Biochemist: What surface does the binder cover on this TF-B3 domain-containing protein from Crotalaria pallida? Here are the two chains.

Target: MLGHNCSIDQIVQMANETVFNLPVVDTLEIVNIANKQEYQVPAAFIQNYHNQLGVYWTIHCLDGSVFKFYYLESRGRSNWGRIMFGWKDFQASLRIADGQTVTFKYLGMSRFRVDLPAPVMEEEEEKN

Starting minibinder, 90 residues: PSAEENRRALRRLNRLADRLLRRAMREIEAAGGDFTFAEAQKVLDRITSRLEREAARRGIPDRVLQAAMRRLVRKVVKLYIRAERERAAR

In silico complex, binder last:
Amino acid sequence: MLGHNCSIDQIVQMANETVFNLPVVDTLEIVNIANKQEYQVPAAFIQNYHNQLGVYWTIHCLDGSVFKFYYLESRGRSNWGRIMFGWKDFQASLRIADGQTVTFKYLGMSRFRVDLPAPVMEEEEEKN
Amino acid sequence: PSAEENRRALRRLNRLADRLLRRAMREIEAAGGDFTFAEAQKVLDRITSRLEREAARRGIPDRVLQAAMRRLVRKVVKLYIRAERERAAR
Repeated sequence: MLGHNCSIDQIVQMANETVFNLPVVDTLEIVNIANKQEYQVPAAFIQNYHNQLGVYWTIHCLDGSVFKFYYLESRGRSNWGRIMFGWKDFQASLRIADGQTVTFKYLGMSRFRVDLPAPVMEEEEEKN
Repeated sequence: PSAEENRRALRRLNRLADRLLRRAMREIEAAGGDFTFAEAQKVLDRITSRLEREAARRGIPDRVLQAAMRRLVRKVVKLYIRAERERAAR
């Protein structure tokens, strides 16, 4: 294929580079369990970041995909919270295996990145 | 924005979320469907998108939007848990 397709591709690449250039504040590890729909967040992570964590987390992937997690803290427990929704779409799209540990790189303000590639067709025809 | 302005904005978002949630639940019931985990997630995605657009249009601070979204998610979780218990009891 001839050259660059459009400015849209450049904008997407710039956004990806911006996210992956942000300093990593900390990491969060969660083990994927088949058919499990909600996931407890490690208490130590919550203790450190509860003032920054909203209900709505954005998960940035290498291909520019963004997933949304819906997170709730337990009332009356400052160090207990769960990802209630969003994991299934994320797991299916990245084809995360049963028992696989997923490492989320925390970027601050409820933003995370995951360095796992999405199993999505690359644009093979763009080879010059 | 003052504390009173934030309380009014929160009430506005909560009323919108409640209306949209009631509509979604009526639509699911009318279709004869179950309130499954997948349906709950679709409802959340739709309503939170509407809340985001309303907050952006009115200049509502993110903290207020987050409070409204947190309340919505809690309500949806309660509805889902109830539906799951009813399915399990059959």

Structural biologist: Mostly strands and adjoining loops. The binder's second and third helices lie across target V55, Y56, Y70, L72, M84 and F85, with charged E38, R75 and D89 nearby. All structures and binding effects here are computed, and none has been tested experimentally.

Biochemist: The first round pairs F37L with E52L. Binder F37 rests against target Q37 and F85, while E52 grazes Y56 and K68. Is binding impaired?

Structural biologist: Yes, it is predicted to be severely impaired. No reliable pose emerges, so contacts cannot explain the loss, and neither mutation can be singled out.

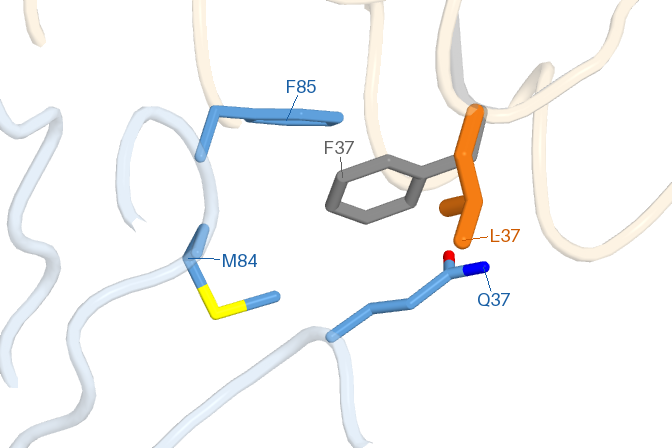
F37L laid onto the earlier pose near Q37, M84 and F85, with the old side chain gray, the new one orange and target residues blue. Throughout, dashed lines are the polar contacts of just the one model drawn; the text follows the consensus of the predictions, so the two can differ.

Biochemist: Next come L44F and T48Y. Binder L44 touches target Y70 and F85, and T48 hydrogen-bonds to Y70. What is the consequence?

Structural biologist: Predicted binding becomes much weaker, again without a trustworthy pose. Two larger rings may crowd Y70, but that is inference.

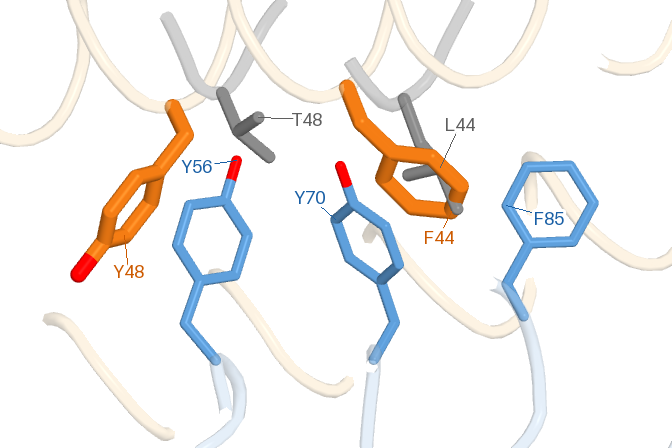
L44F and T48Y with target Y56, Y70 and F85.

Biochemist: Evaluate V77A with I81K: better, worse or equivalent? Binder V77 contacts target M84 and F85, and I81 has no steady partner.

Structural biologist: A far better binder in the prediction, and the new incumbent. A77 keeps only F85, while K81 forms a salt bridge with target E38, despite the like charge of R82 nearby. That bridge plausibly drives the gain, though the mutations arrive together.

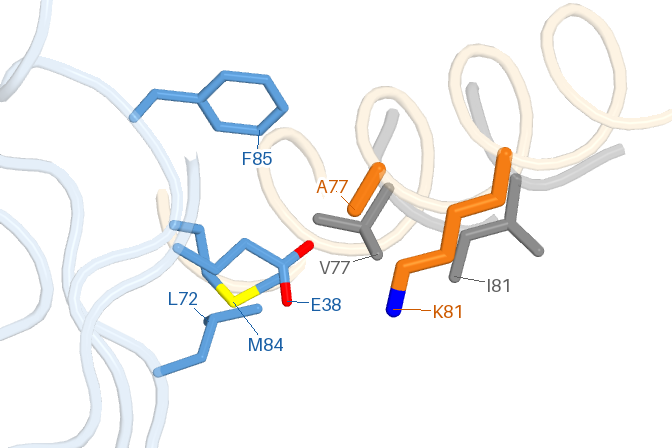
V77A and I81K with target E38, L72, M84 and F85.

Biochemist: Is L44F alone deleterious, replacing the leucine against target Y70 and F85?

Structural biologist: Yes, strongly so in the model. The ring meets V55, Y56 and Y70 but leaves F85, and hydrogen bonds from binder Q41 to the target's G86 backbone and from T48 to Y70 disappear. Phenylalanine seems to fit only by shifting the binder.

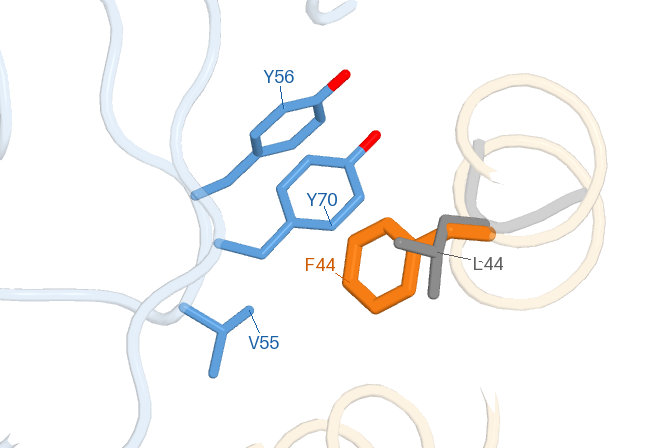
L44F with target V55, Y56 and Y70, the old binder laid onto the new pose.

Biochemist: Label D45E with A77G as gain, loss or neutral. Binder D45 hydrogen-bonds to target Y70 near the like-charged D89, and A77 touches F85.

Structural biologist: A predicted loss. E45 gives up the hydrogen bond but remains near D89, and G77 hardly reaches F85. Glycine also tends to destabilize helices, so either mutation could be responsible.

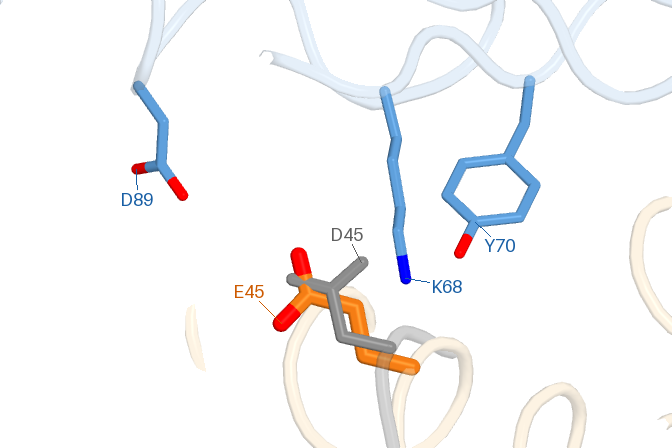
D45E with target K68, Y70 and D89.

Biochemist: Does L44M impair binding, at that same site against target Y70 and F85?

Structural biologist: Yes, the model has it impaired. Methionine reaches both rings, so the contacts offer little explanation. Its flexible chain may cost more to hold still in this setting.

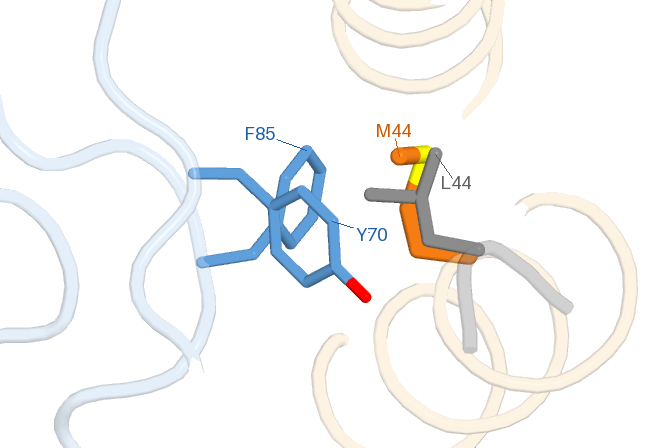
L44M with target Y70 and F85.

Biochemist: What follows from D45I, which replaces the aspartate bonded to target Y70?

Structural biologist: Binding is expected to become much weaker. Isoleucine only brushes Y70 and cannot hydrogen-bond through its side chain. Removing the charge near D89 apparently does not compensate.

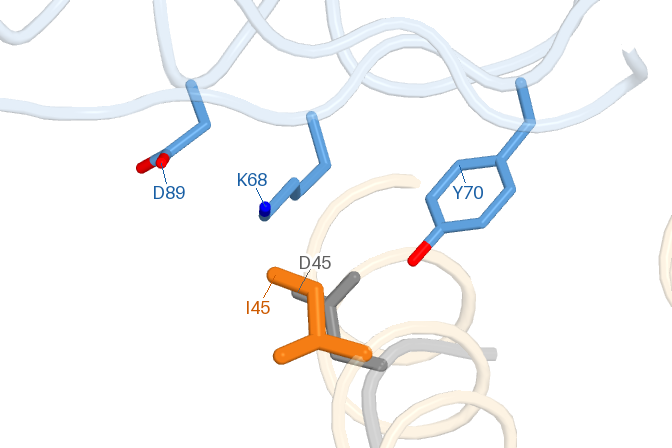
D45I with target K68, Y70 and D89.

Biochemist: How do you rate Q66Y with V73L? Binder Q66 hydrogen-bonds to the target's V55 backbone, and V73 sits among V55, Y70, L72 and F85.

Structural biologist: A worse binder, as modelled. L73 keeps all four partners, but Y66 loses the hydrogen bond, and binder A77 loses F85. I suspect the missing bond, though the pair leaves that open.

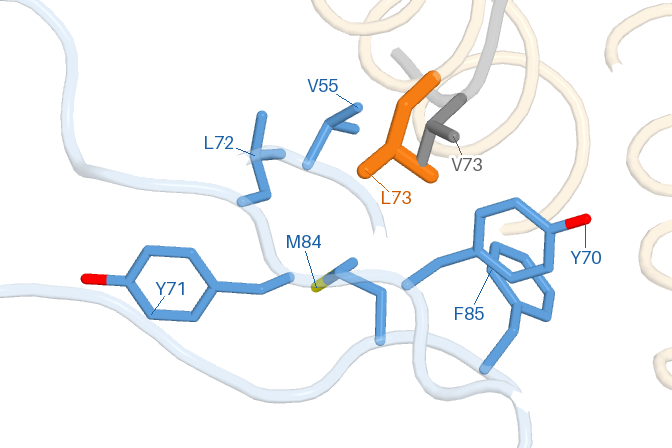
V73L with target V55, Y70, Y71, L72, M84 and F85.

Biochemist: Is F37E deleterious? In the incumbent, that ring touches target Q37, F85 and K88.

Structural biologist: No, it is predicted to be advantageous, and it is carried forward. E37 retains Q37 and K88, binder Y80 now meets Q37 and F85, and D45 adds a backbone hydrogen bond with Y70. Glutamate may suit the positive K88, although no salt bridge appears.

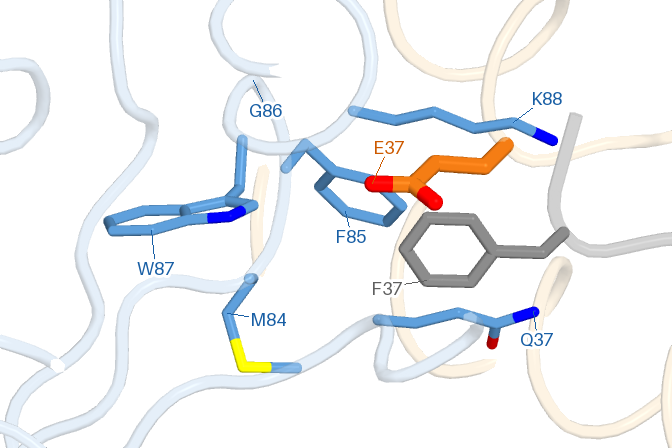
F37E with target Q37, M84, F85, G86, W87 and K88.

Biochemist: Gain, loss or neutral for A40I with L44V? Both original residues touch target F85, and L44 also meets Y70.

Structural biologist: A computed loss. I40 keeps F85, but V44 no longer reaches it, and neither does binder Y80. Hydrogen bonds between binder E52 and target Y56, and the backbone one between D45 and Y70, also go. Valine may be too short, or isoleucine too bulky.

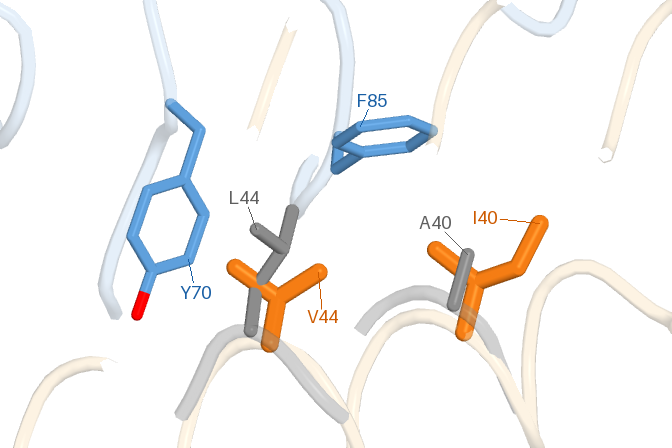
A40I and L44V with target Y70 and F85.

Biochemist: Binder R70 only skims target V55 and L72. Is binding impaired by R70Q?

Structural biologist: No, predicted binding is essentially preserved. Glutamine settles against L72, apparently adding little, and the incumbent keeps its arginine.

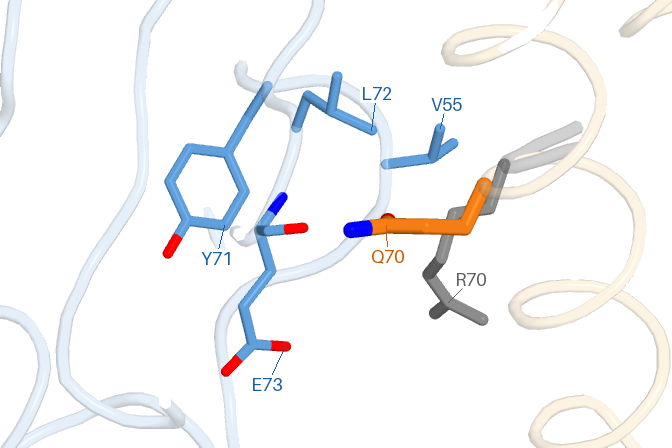
R70Q with target V55, Y71, L72 and E73.

Biochemist: What consequence do V73L and A77V have together? Binder V73 now contacts target V55, Y70 and L72, and A77 contacts F85.

Structural biologist: Modelled binding becomes stronger, giving a new incumbent. L73 adds F85, the restored V77 spans L72, M84 and F85, and binder R70 forms a salt bridge with target E73. The larger side chains probably fill this hydrophobic patch better, though neither earns separate credit. The result also makes Q66Y and I81K the likelier causes in their earlier rounds.

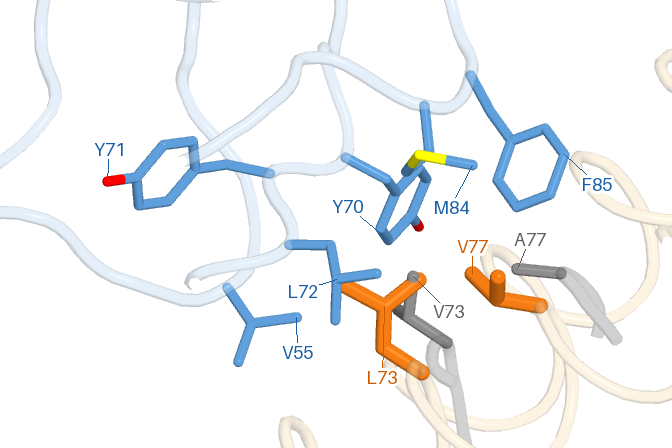
V73L and A77V with target V55, Y70, Y71, L72, M84 and F85.

Biochemist: Evaluate R74W. Binder R74 lies close to the like-charged target R75.

Structural biologist: About equivalent by prediction, so it is not kept. Tryptophan removes the like charge and touches L72, while binder R70 loses V55. The changes may cancel, or this position may matter little.

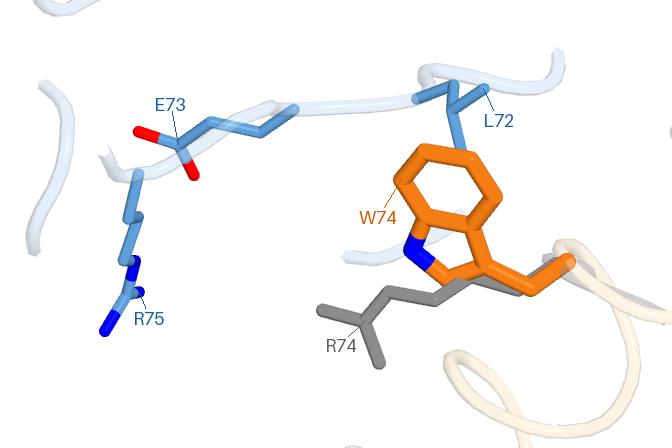
R74W with target L72, E73 and R75.

Biochemist: Is L44M deleterious in this incumbent, where leucine still meets target Y70 and F85?

Structural biologist: No, here it is predicted to be roughly neutral, and leucine stays. Methionine again contacts both rings. Its earlier cost seems to depend on the surrounding residues, though the contacts do not show how.

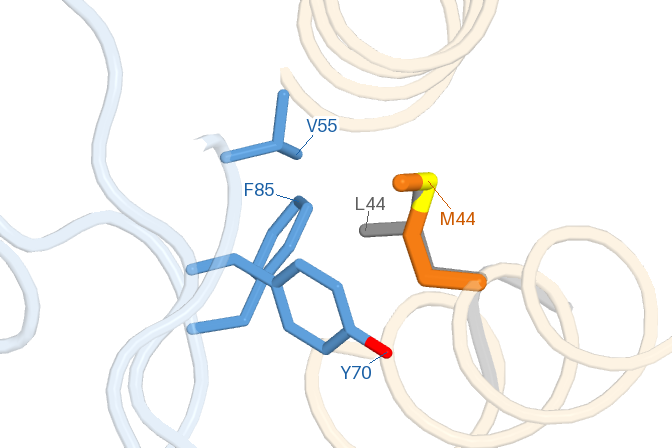
L44M with target V55, Y70 and F85.

Biochemist: How would you label V77Y, replacing the valine against target L72, M84 and F85?

Structural biologist: Neutral, as computed, so valine remains. Tyrosine keeps M84 and F85 and hydrogen-bonds to E38, but it leaves L72, and binder R70 loses its salt bridge with E73. That looks like an even trade.

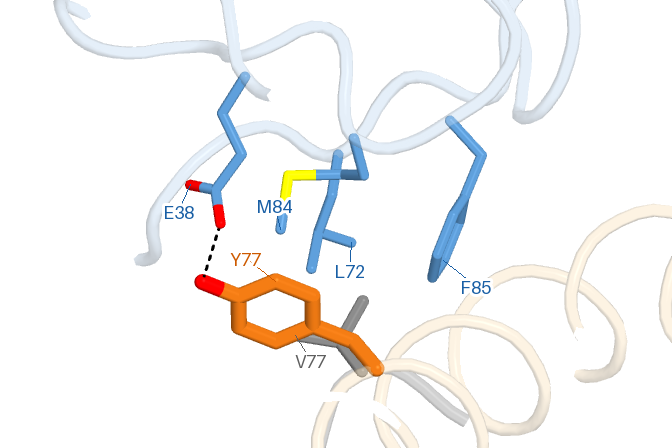
V77Y with target E38, L72, M84 and F85.

Biochemist: Is binding impaired by D45N with V77Y? Binder D45 has side-chain and backbone hydrogen bonds with target Y70, and V77 still spans L72, M84 and F85.

Structural biologist: No, it is expected to be about the same, and the incumbent stands. Y77 makes the same trade, while N45 keeps both bonds. Since V77Y alone is neutral, position 45 seems to need hydrogen bonding at the right length more than charge.

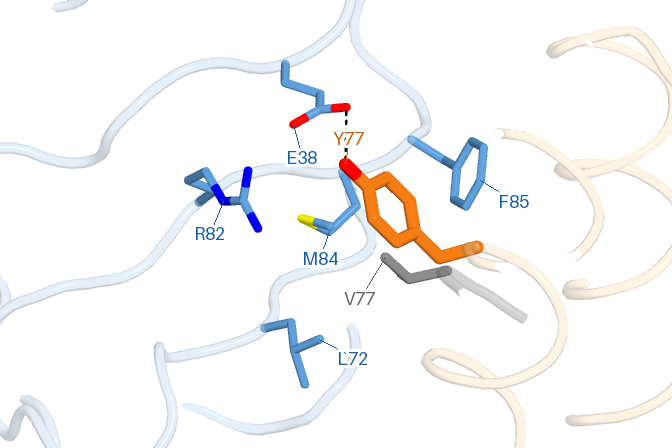
V77Y with target E38, L72, R82, M84 and F85.

Biochemist: Which design is best overall?

Structural biologist: The incumbent from round twelve, carrying F37E, V73L and I81K, with valine back at 77. It has a confidently modelled interface and is predicted to bind far better than the start.

Final design: PSAEENRRALRRLNRLADRLLRRAMREIEAAGGDFTEAEAQKVLDRITSRLEREAARRGIPDRVLQAAMRRLLRKVVKLYKRAERERAAR

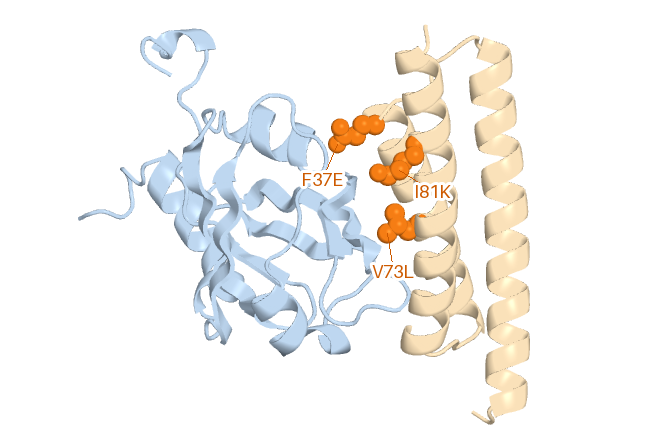
The final complex, with the target pale blue, the binder pale orange and side chains that differ from the start as orange spheres.

Biochemist: What does this target want from a binder?

Structural biologist: The predictions favor a fitted hydrophobic center over target V55, Y70, L72, M84 and F85. The binder supplies leucine at 44 and 73, alanine at 40 and valine at 77, with M69, V76 and Y80 alongside. Position 77 also accepts tyrosine, while methionine at 44 is neutral at best.

Around that center, they favor polar partners. Aspartate or asparagine at binder 45 and threonine at 48 bond to target Y70, E52 bonds to Y56, and Q41 and Q66 reach the backbone at G86 and V55. Lysine at binder 81 pairs with target E38, and glutamate beats phenylalanine at binder 37. Binder positions 70 and 74 appear more forgiving.

The clearest things to avoid are phenylalanine at 44 and isoleucine at 45. The models also caution against glutamate at 45, glycine at 77, tyrosine at 48 or 66, valine at 44, isoleucine at 40 and leucine at 37 or 52, though each of those appears only in a pair.